Student: The target is the laminin IV type A domain of mouse laminin subunit alpha-3: HKQRAKFVDMMGWRLETADGVDVPVSFNPGSNSMVADLQELPPSVHSASWVAPPSYLGDKVSSYGGYLTYHAKSFGLPGDMVLLGKQPDVQLTGQHMSLIHKEPSDPRPDRLHHGRVQVIEGNFRHEGSSAPVSREELMTVLSRLERLHIRGLHFTETQRLTLGEVGLEEASDTGSGPRAHLVEM

The starting minibinder is: SKEELKRKAKERIKRSHKIVDAAYMKEKKKLRKAVEKLAKKHGLSPEEAQELFNMANTKLKGEFRKIVVAIVDRIEEELRAAL

Co-folded model of the target and the binder:
Amino acid sequence: HKQRAKFVDMMGWRLETADGVDVPVSFNPGSNSMVADLQELPPSVHSASWVAPPSYLGDKVSSYGGYLTYHAKSFGLPGDMVLLGKQPDVQLTGQHMSLIHKEPSDPRPDRLHHGRVQVIEGNFRHEGSSAPVSREELMTVLSRLERLHIRGLHFTETQRLTLGEVGLEEASDTGSGPRAHLVEM
Amino acid sequence: SKEELKRKAKERIKRSHKIVDAAYMKEKKKLRKAVEKLAKKHGLSPEEAQELFNMANTKLKGEFRKIVVAIVDRIEEELRAAL
């Protein structure tokens, strides 16, 4: 039974629209979170995803069986935030495959959402087809992970988004090293 | 071909985005003028007027976003039926 360390690295996360346009973000060190102001976006932007920095990518086979966790919040007009729906919450892309996960619970407006998904084939589906994912397919994606996306935009009247504490479990010999401080943050 | 149908759907979506965004900008301009008139009529401070505009504009943009989603959903439904 291999011990797992939780890797967290928030400083490189960015927010990208479905058309590939970057939304400006800033880092809040007090909450270890990225902040995006959506007020200048036009209404045609109804899909945006948080994009992981390179430290979450590459060979992530050691994350199989562990958890991806995150804290997300959407800020907007009280009582008028309407869920957009019909979009995956987590997407893993690698080696010409894209695998999606939909959280069982929808987030609540103006409430911190604690996302948690175990990195096992049963929690993912192929994008587009929604076909079941085999263990071999998930391991293939994890062996050369090219993109990790977490859904950002959930509601129509969203003024600001935050993403914090994105943690990816991975195997560790000692649970300490150059990145031990980042894992604990 | 299936690829041609997908390309045409993407082009329709892009055109719809431009049309809806342009309509929103037109309504935003009308909203700003309406807020300015109300601010003068009721003696609102510049700060109060800006807050009123920000609240109203956020709601306006949300309504246009709902329209965008509906249009995209329709186009994607038509594509699925054609494939």

How does it sit?

Tutor: Two helices lie mainly against target loops. On helix 1, D21 hydrogen-bonds to target S44. On helix 2, R65 bonds to the backbone of target P42, P43, V45 and T156, and T58 to target Q159. All structures and binding effects here are computed rather than measured, and may be mistaken.

Student: What does Y24W/G62K/V69I do?

Tutor: The predicted effect is neutral, so the start remains our reference. On helix 1, W24 extends from target P43 to E40 and P42. On helix 2, K62 pairs with target D80, but I69 loses target H46. The pose shifts, and gains may offset losses.

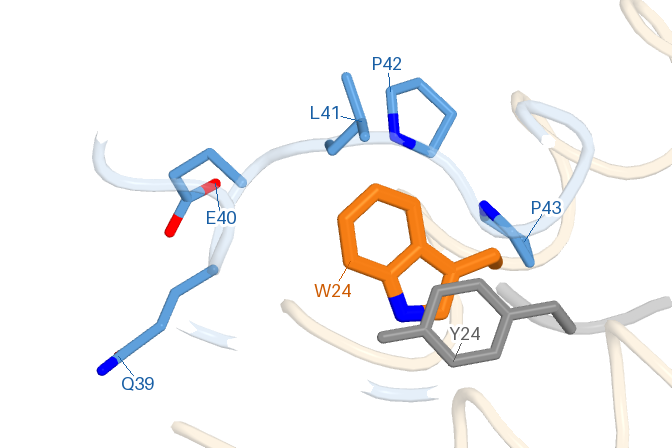
Y24W beside target Q39 to P43, with the old side chain gray, the new one orange and target residues blue. These views use one predicted model apiece and draw its polar contacts as dashes; some don't hold up in repeat predictions, and the text doesn't count them.

Student: And F64L, on helix 2?

Tutor: By the model, binding is about as likely, and the reference stays. Leucine rests against target P43 as phenylalanine does, suggesting the ring is dispensable.

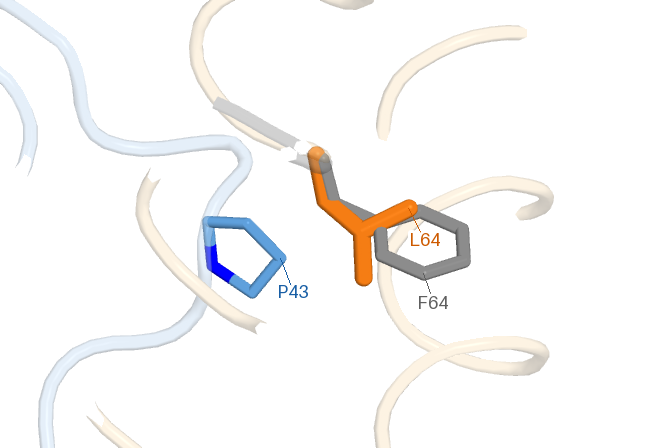
F64L beside target P43.

Student: What about V69I alone?

Tutor: The predicted effect is probably negative, so valine stays. The contact with target H46 again fades, perhaps because the extra carbon fits awkwardly in this setting.

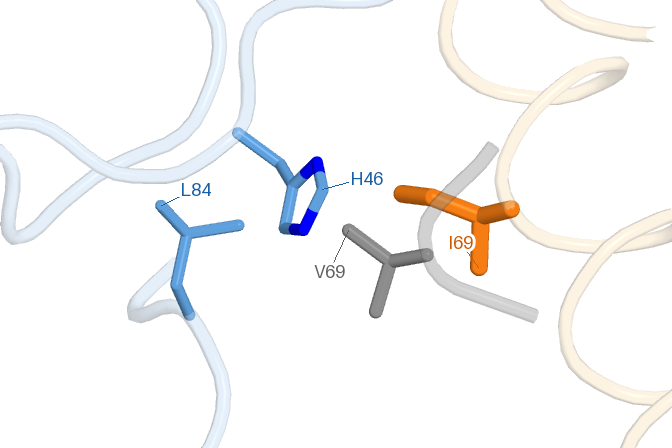
V69I near target H46 and L84.

Student: What happens with R65A?

Tutor: This variant is far less likely to bind, by the model, which cannot place it reliably. Alanine has nothing to replace arginine's hydrogen bonds to two target loops, which seem to anchor the binder.

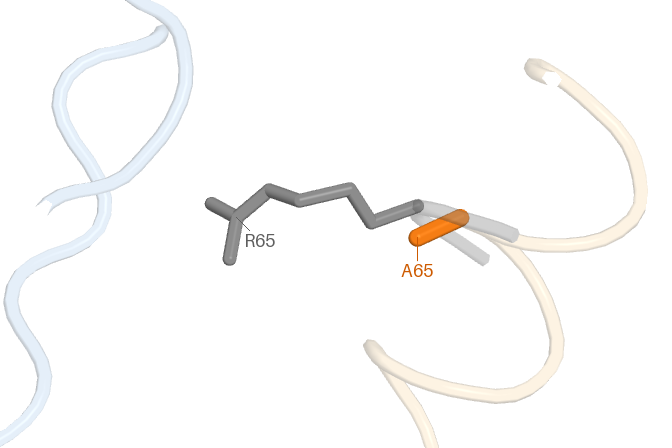
R65A, with the earlier binder overlaid on the new pose.

Student: How about K61L, on helix 2?

Tutor: Its predicted effect is positive, and it becomes the reference. Lysine's hydrogen bonds to the backbone of target Q39 and L41 go, while leucine keeps the contact with P43, now joined by binder V68. A nonpolar side chain may be cheaper to bury here than a charge.

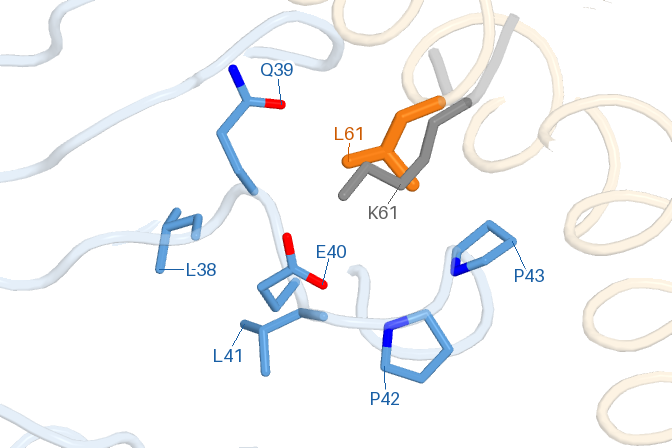
K61L beside target L38 to P43.

Student: And D21M?

Tutor: The predicted effect is strongly negative, with no dependable pose. Aspartate lies against target P42 and P43 and bonds to both the backbone and side chain of S44. Methionine is a poor hydrogen-bond acceptor, so another anchor is likely lost.

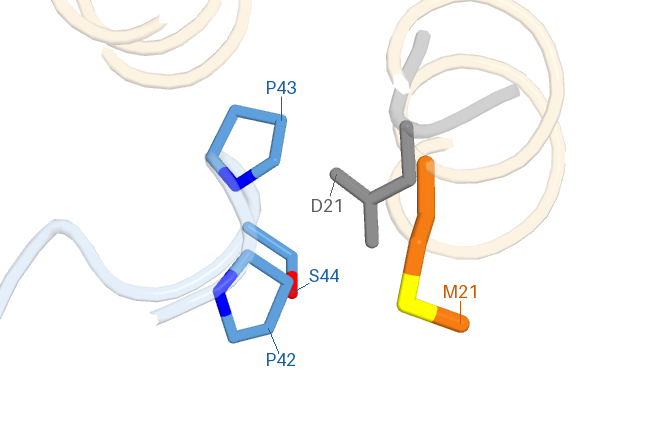
D21M with target P42, P43 and S44.

Student: What does L61F do?

Tutor: It makes binding far less likely, by the model. The ring reaches beyond target P43 to L41 and P42, but binder D21 and V68 lose touch with that same P43. Its bulk may disturb the neighbouring fit.

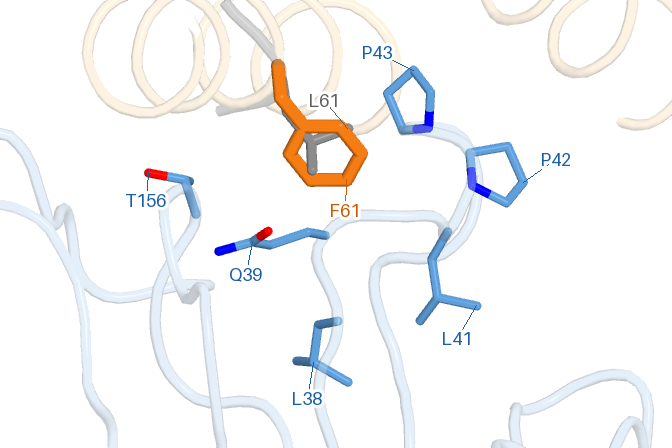
L61F near target L41, P42, P43 and T156.

Student: And K66S, on helix 2?

Tutor: The prediction hardly moves, and lysine stays. Serine only grazes target T156, giving up lysine's contact with target V82 and salt bridge to E157. Those interactions apparently add little overall.

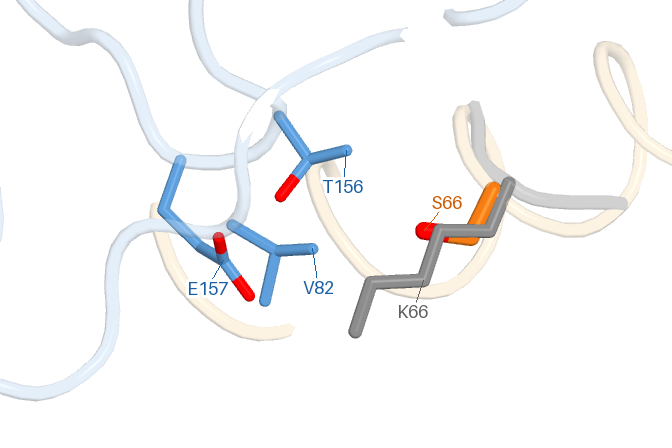
K66S with target V82, T156 and E157.

Student: What about H17T/G62S/R65Y?

Tutor: A large negative effect is predicted, and the binder's placement becomes uncertain. In the reference, H17 touches target S44, G62 skims target T156 and E157, and R65 bonds to the target backbone. Losing arginine is a plausible cause, given R65A, but these changes are not separated.

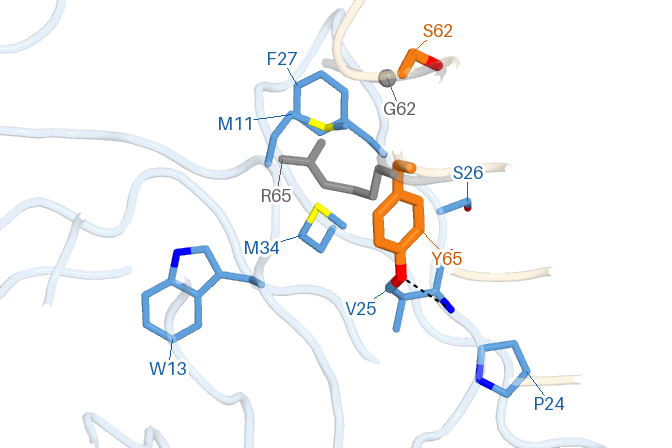
R65Y and G62S near target M11, W13 and P24 to F27, with the earlier binder overlaid on the new pose.

Student: How does T58A fare?

Tutor: It is less likely to bind, by the model. Alanine still touches target L77 and Q159, but lacks the hydroxyl that bonds to target Q39 and Q159 in the reference. Those bonds appear useful.

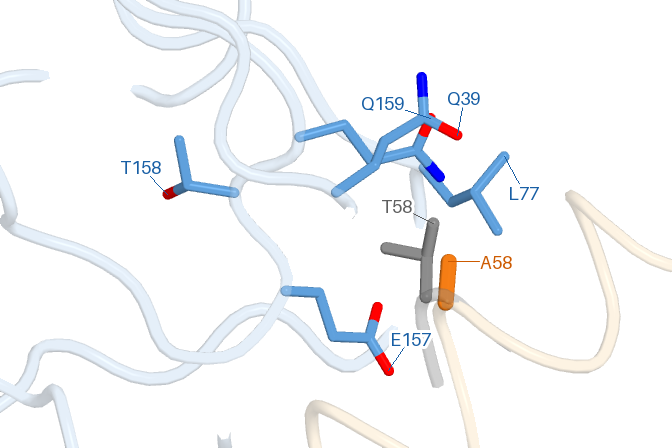
T58A among target Q39, L77, E157 and Q159.

Student: And T58A/K59R/R65M?

Tutor: Here the predicted effect is strongly negative. The binder sits differently: A58 meets target Y64 and R135, R59 leaves target D80 and nears the like charge of target R4, and M65 lies on target E136 and T140. Losing the hydrogen bonds from binder positions 58 and 65 may release the original pose, though no single change is isolated.

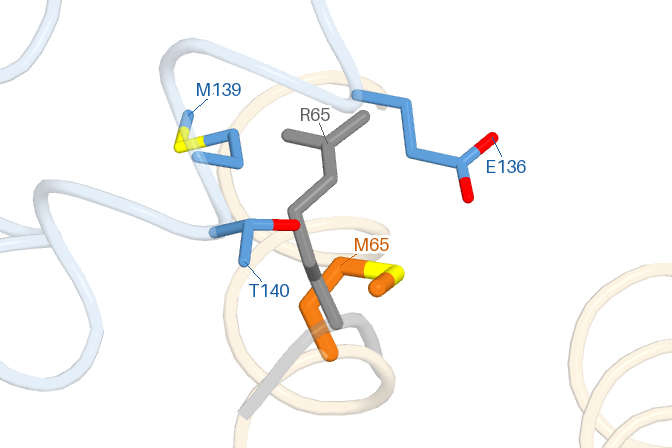
R65M near target E136, M139 and T140, with the earlier binder overlaid on the new pose.

Student: What comes of S1G/K66R/V69I?

Tutor: Binding becomes less likely, by the model. Binder position 1 has no lasting contact either way. R66 keeps the salt bridge to target E157 and trades contact with V82 for a bond to T156, while I69 touches target L84 as well as H46. Binder K59 loses its salt bridge to target D80, but the contacts offer no clear culprit.

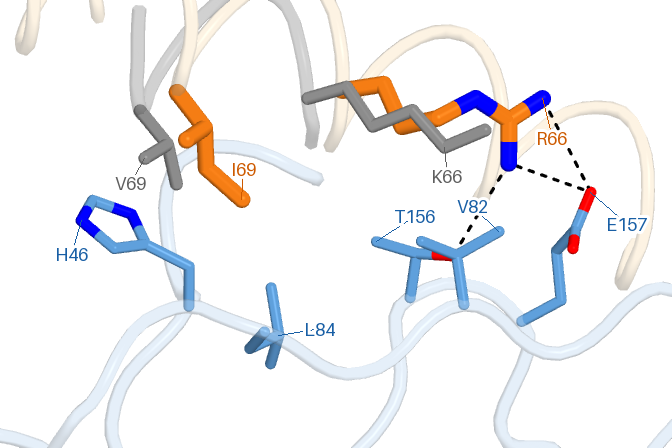
K66R and V69I near target H46, L84, T156 and E157.

Student: And K28R/K66Q/V69L?

Tutor: The predicted effect is negative. On helix 1, R28 keeps the pairing with target E40 and adds a bond to the Q39 backbone, while L69 on helix 2 still meets target H46. However, Q66 lacks the salt bridge to target E157, and binder T58 and K59 lose bonds to target Q159 and D80. Together, the losses may outweigh the gains.

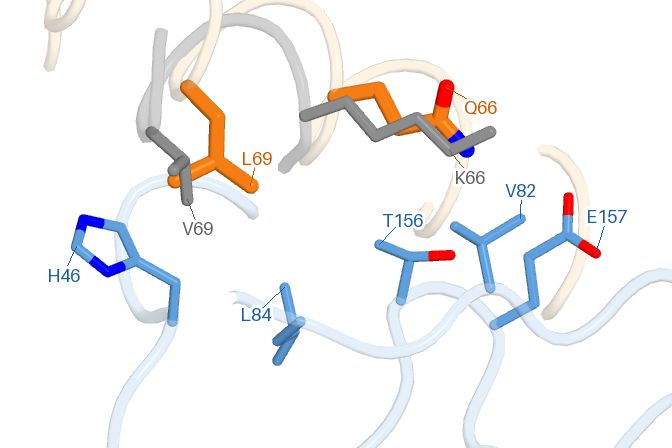
K66Q and V69L near target H46, V82, T156 and E157.

Student: What about L61V?

Tutor: This variant is more likely to bind, by the model, and becomes the reference. Valine only brushes target L41 and P43, where leucine presses on P43, yet binder R65 regains its contacts with target P42 and P43. The smaller side chain may let its neighbours settle better.

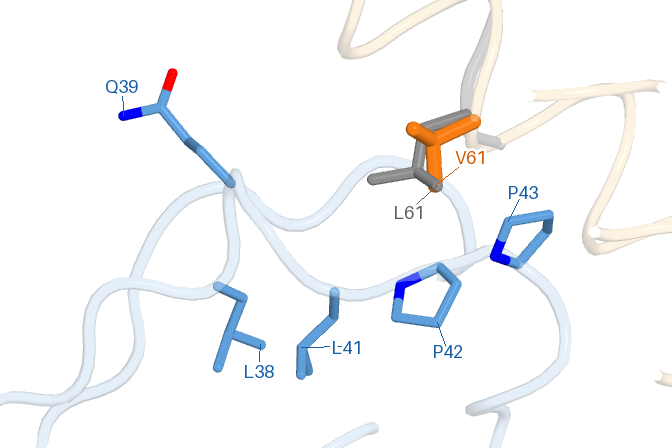
L61V beside target Q39, L41, P42 and P43.

Student: What does F64L/K66R/V72E do?

Tutor: The predicted effect is positive, and all three changes enter the reference. L64 stays on target P43, and R66 adds a hydrogen bond to target T156. Further along helix 2, E72 bonds to target H46, which valine scarcely reaches. That is an appealing explanation, but V72E is never tested alone.

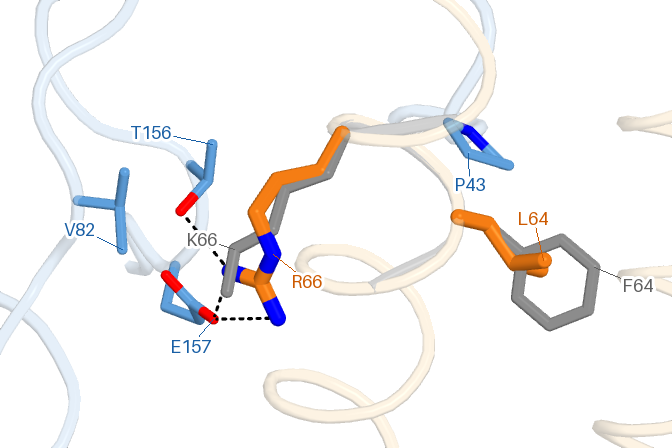
K66R and F64L with target P43, V82, T156 and E157.

Student: And R66K?

Tutor: The predicted effect is neutral, so arginine stays. Lysine swaps the hydrogen bond to target T156 for contact with V82 and keeps the E157 salt bridge. This suggests that the preceding gain owes little to K66R.

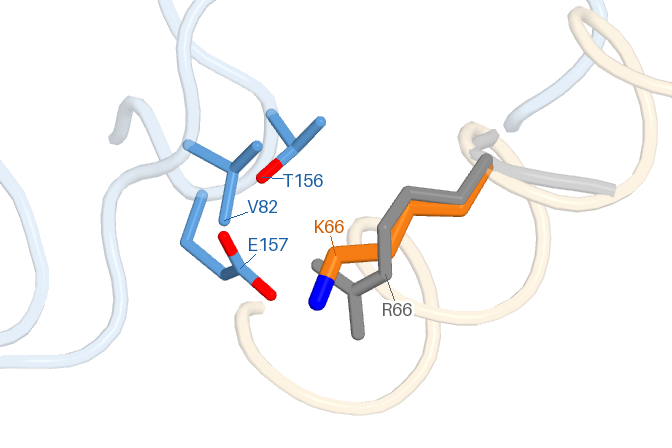
R66K with target V82, T156 and E157.

Student: Which design is best overall?

Tutor: The one carrying K61V/F64L/K66R/V72E, which by the model is far more likely to bind than the start and has a confidently predicted interface: SKEELKRKAKERIKRSHKIVDAAYMKEKKKLRKAVEKLAKKHGLSPEEAQELFNMANTKLVGELRRIVVAIEDRIEEELRAAL

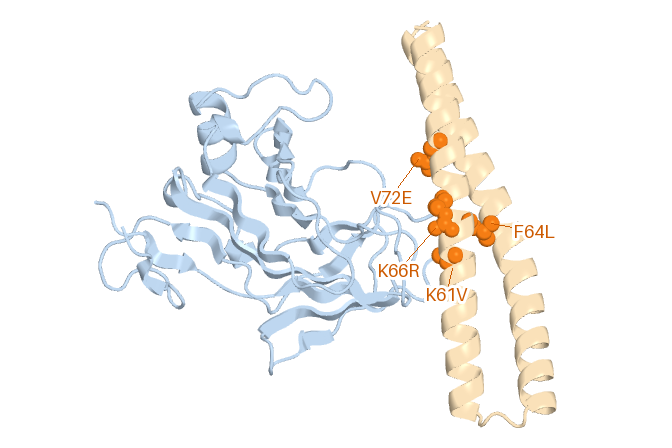
The final complex, with the target pale blue, the binder pale orange and side chains that differ from the start as orange spheres.

Student: So what does this target want from a binder?

Tutor: The predictions favor three polar anchors: aspartate at 21 for target S44, arginine at 65 for the backbone of target V45 and T156, and threonine at 58 for target Q159. Around target P43 they favor nonpolar contact, with a small side chain such as valine at binder position 61 and either leucine or phenylalanine at 64. Facing target H46, valine at 69 looks safest, and glutamate at 72 may help. Binder position 66 tolerates lysine, arginine or serine. The predictions argue against stripping the anchors of their hydrogen bonds or putting a bulky ring at 61, even when it touches more of the target.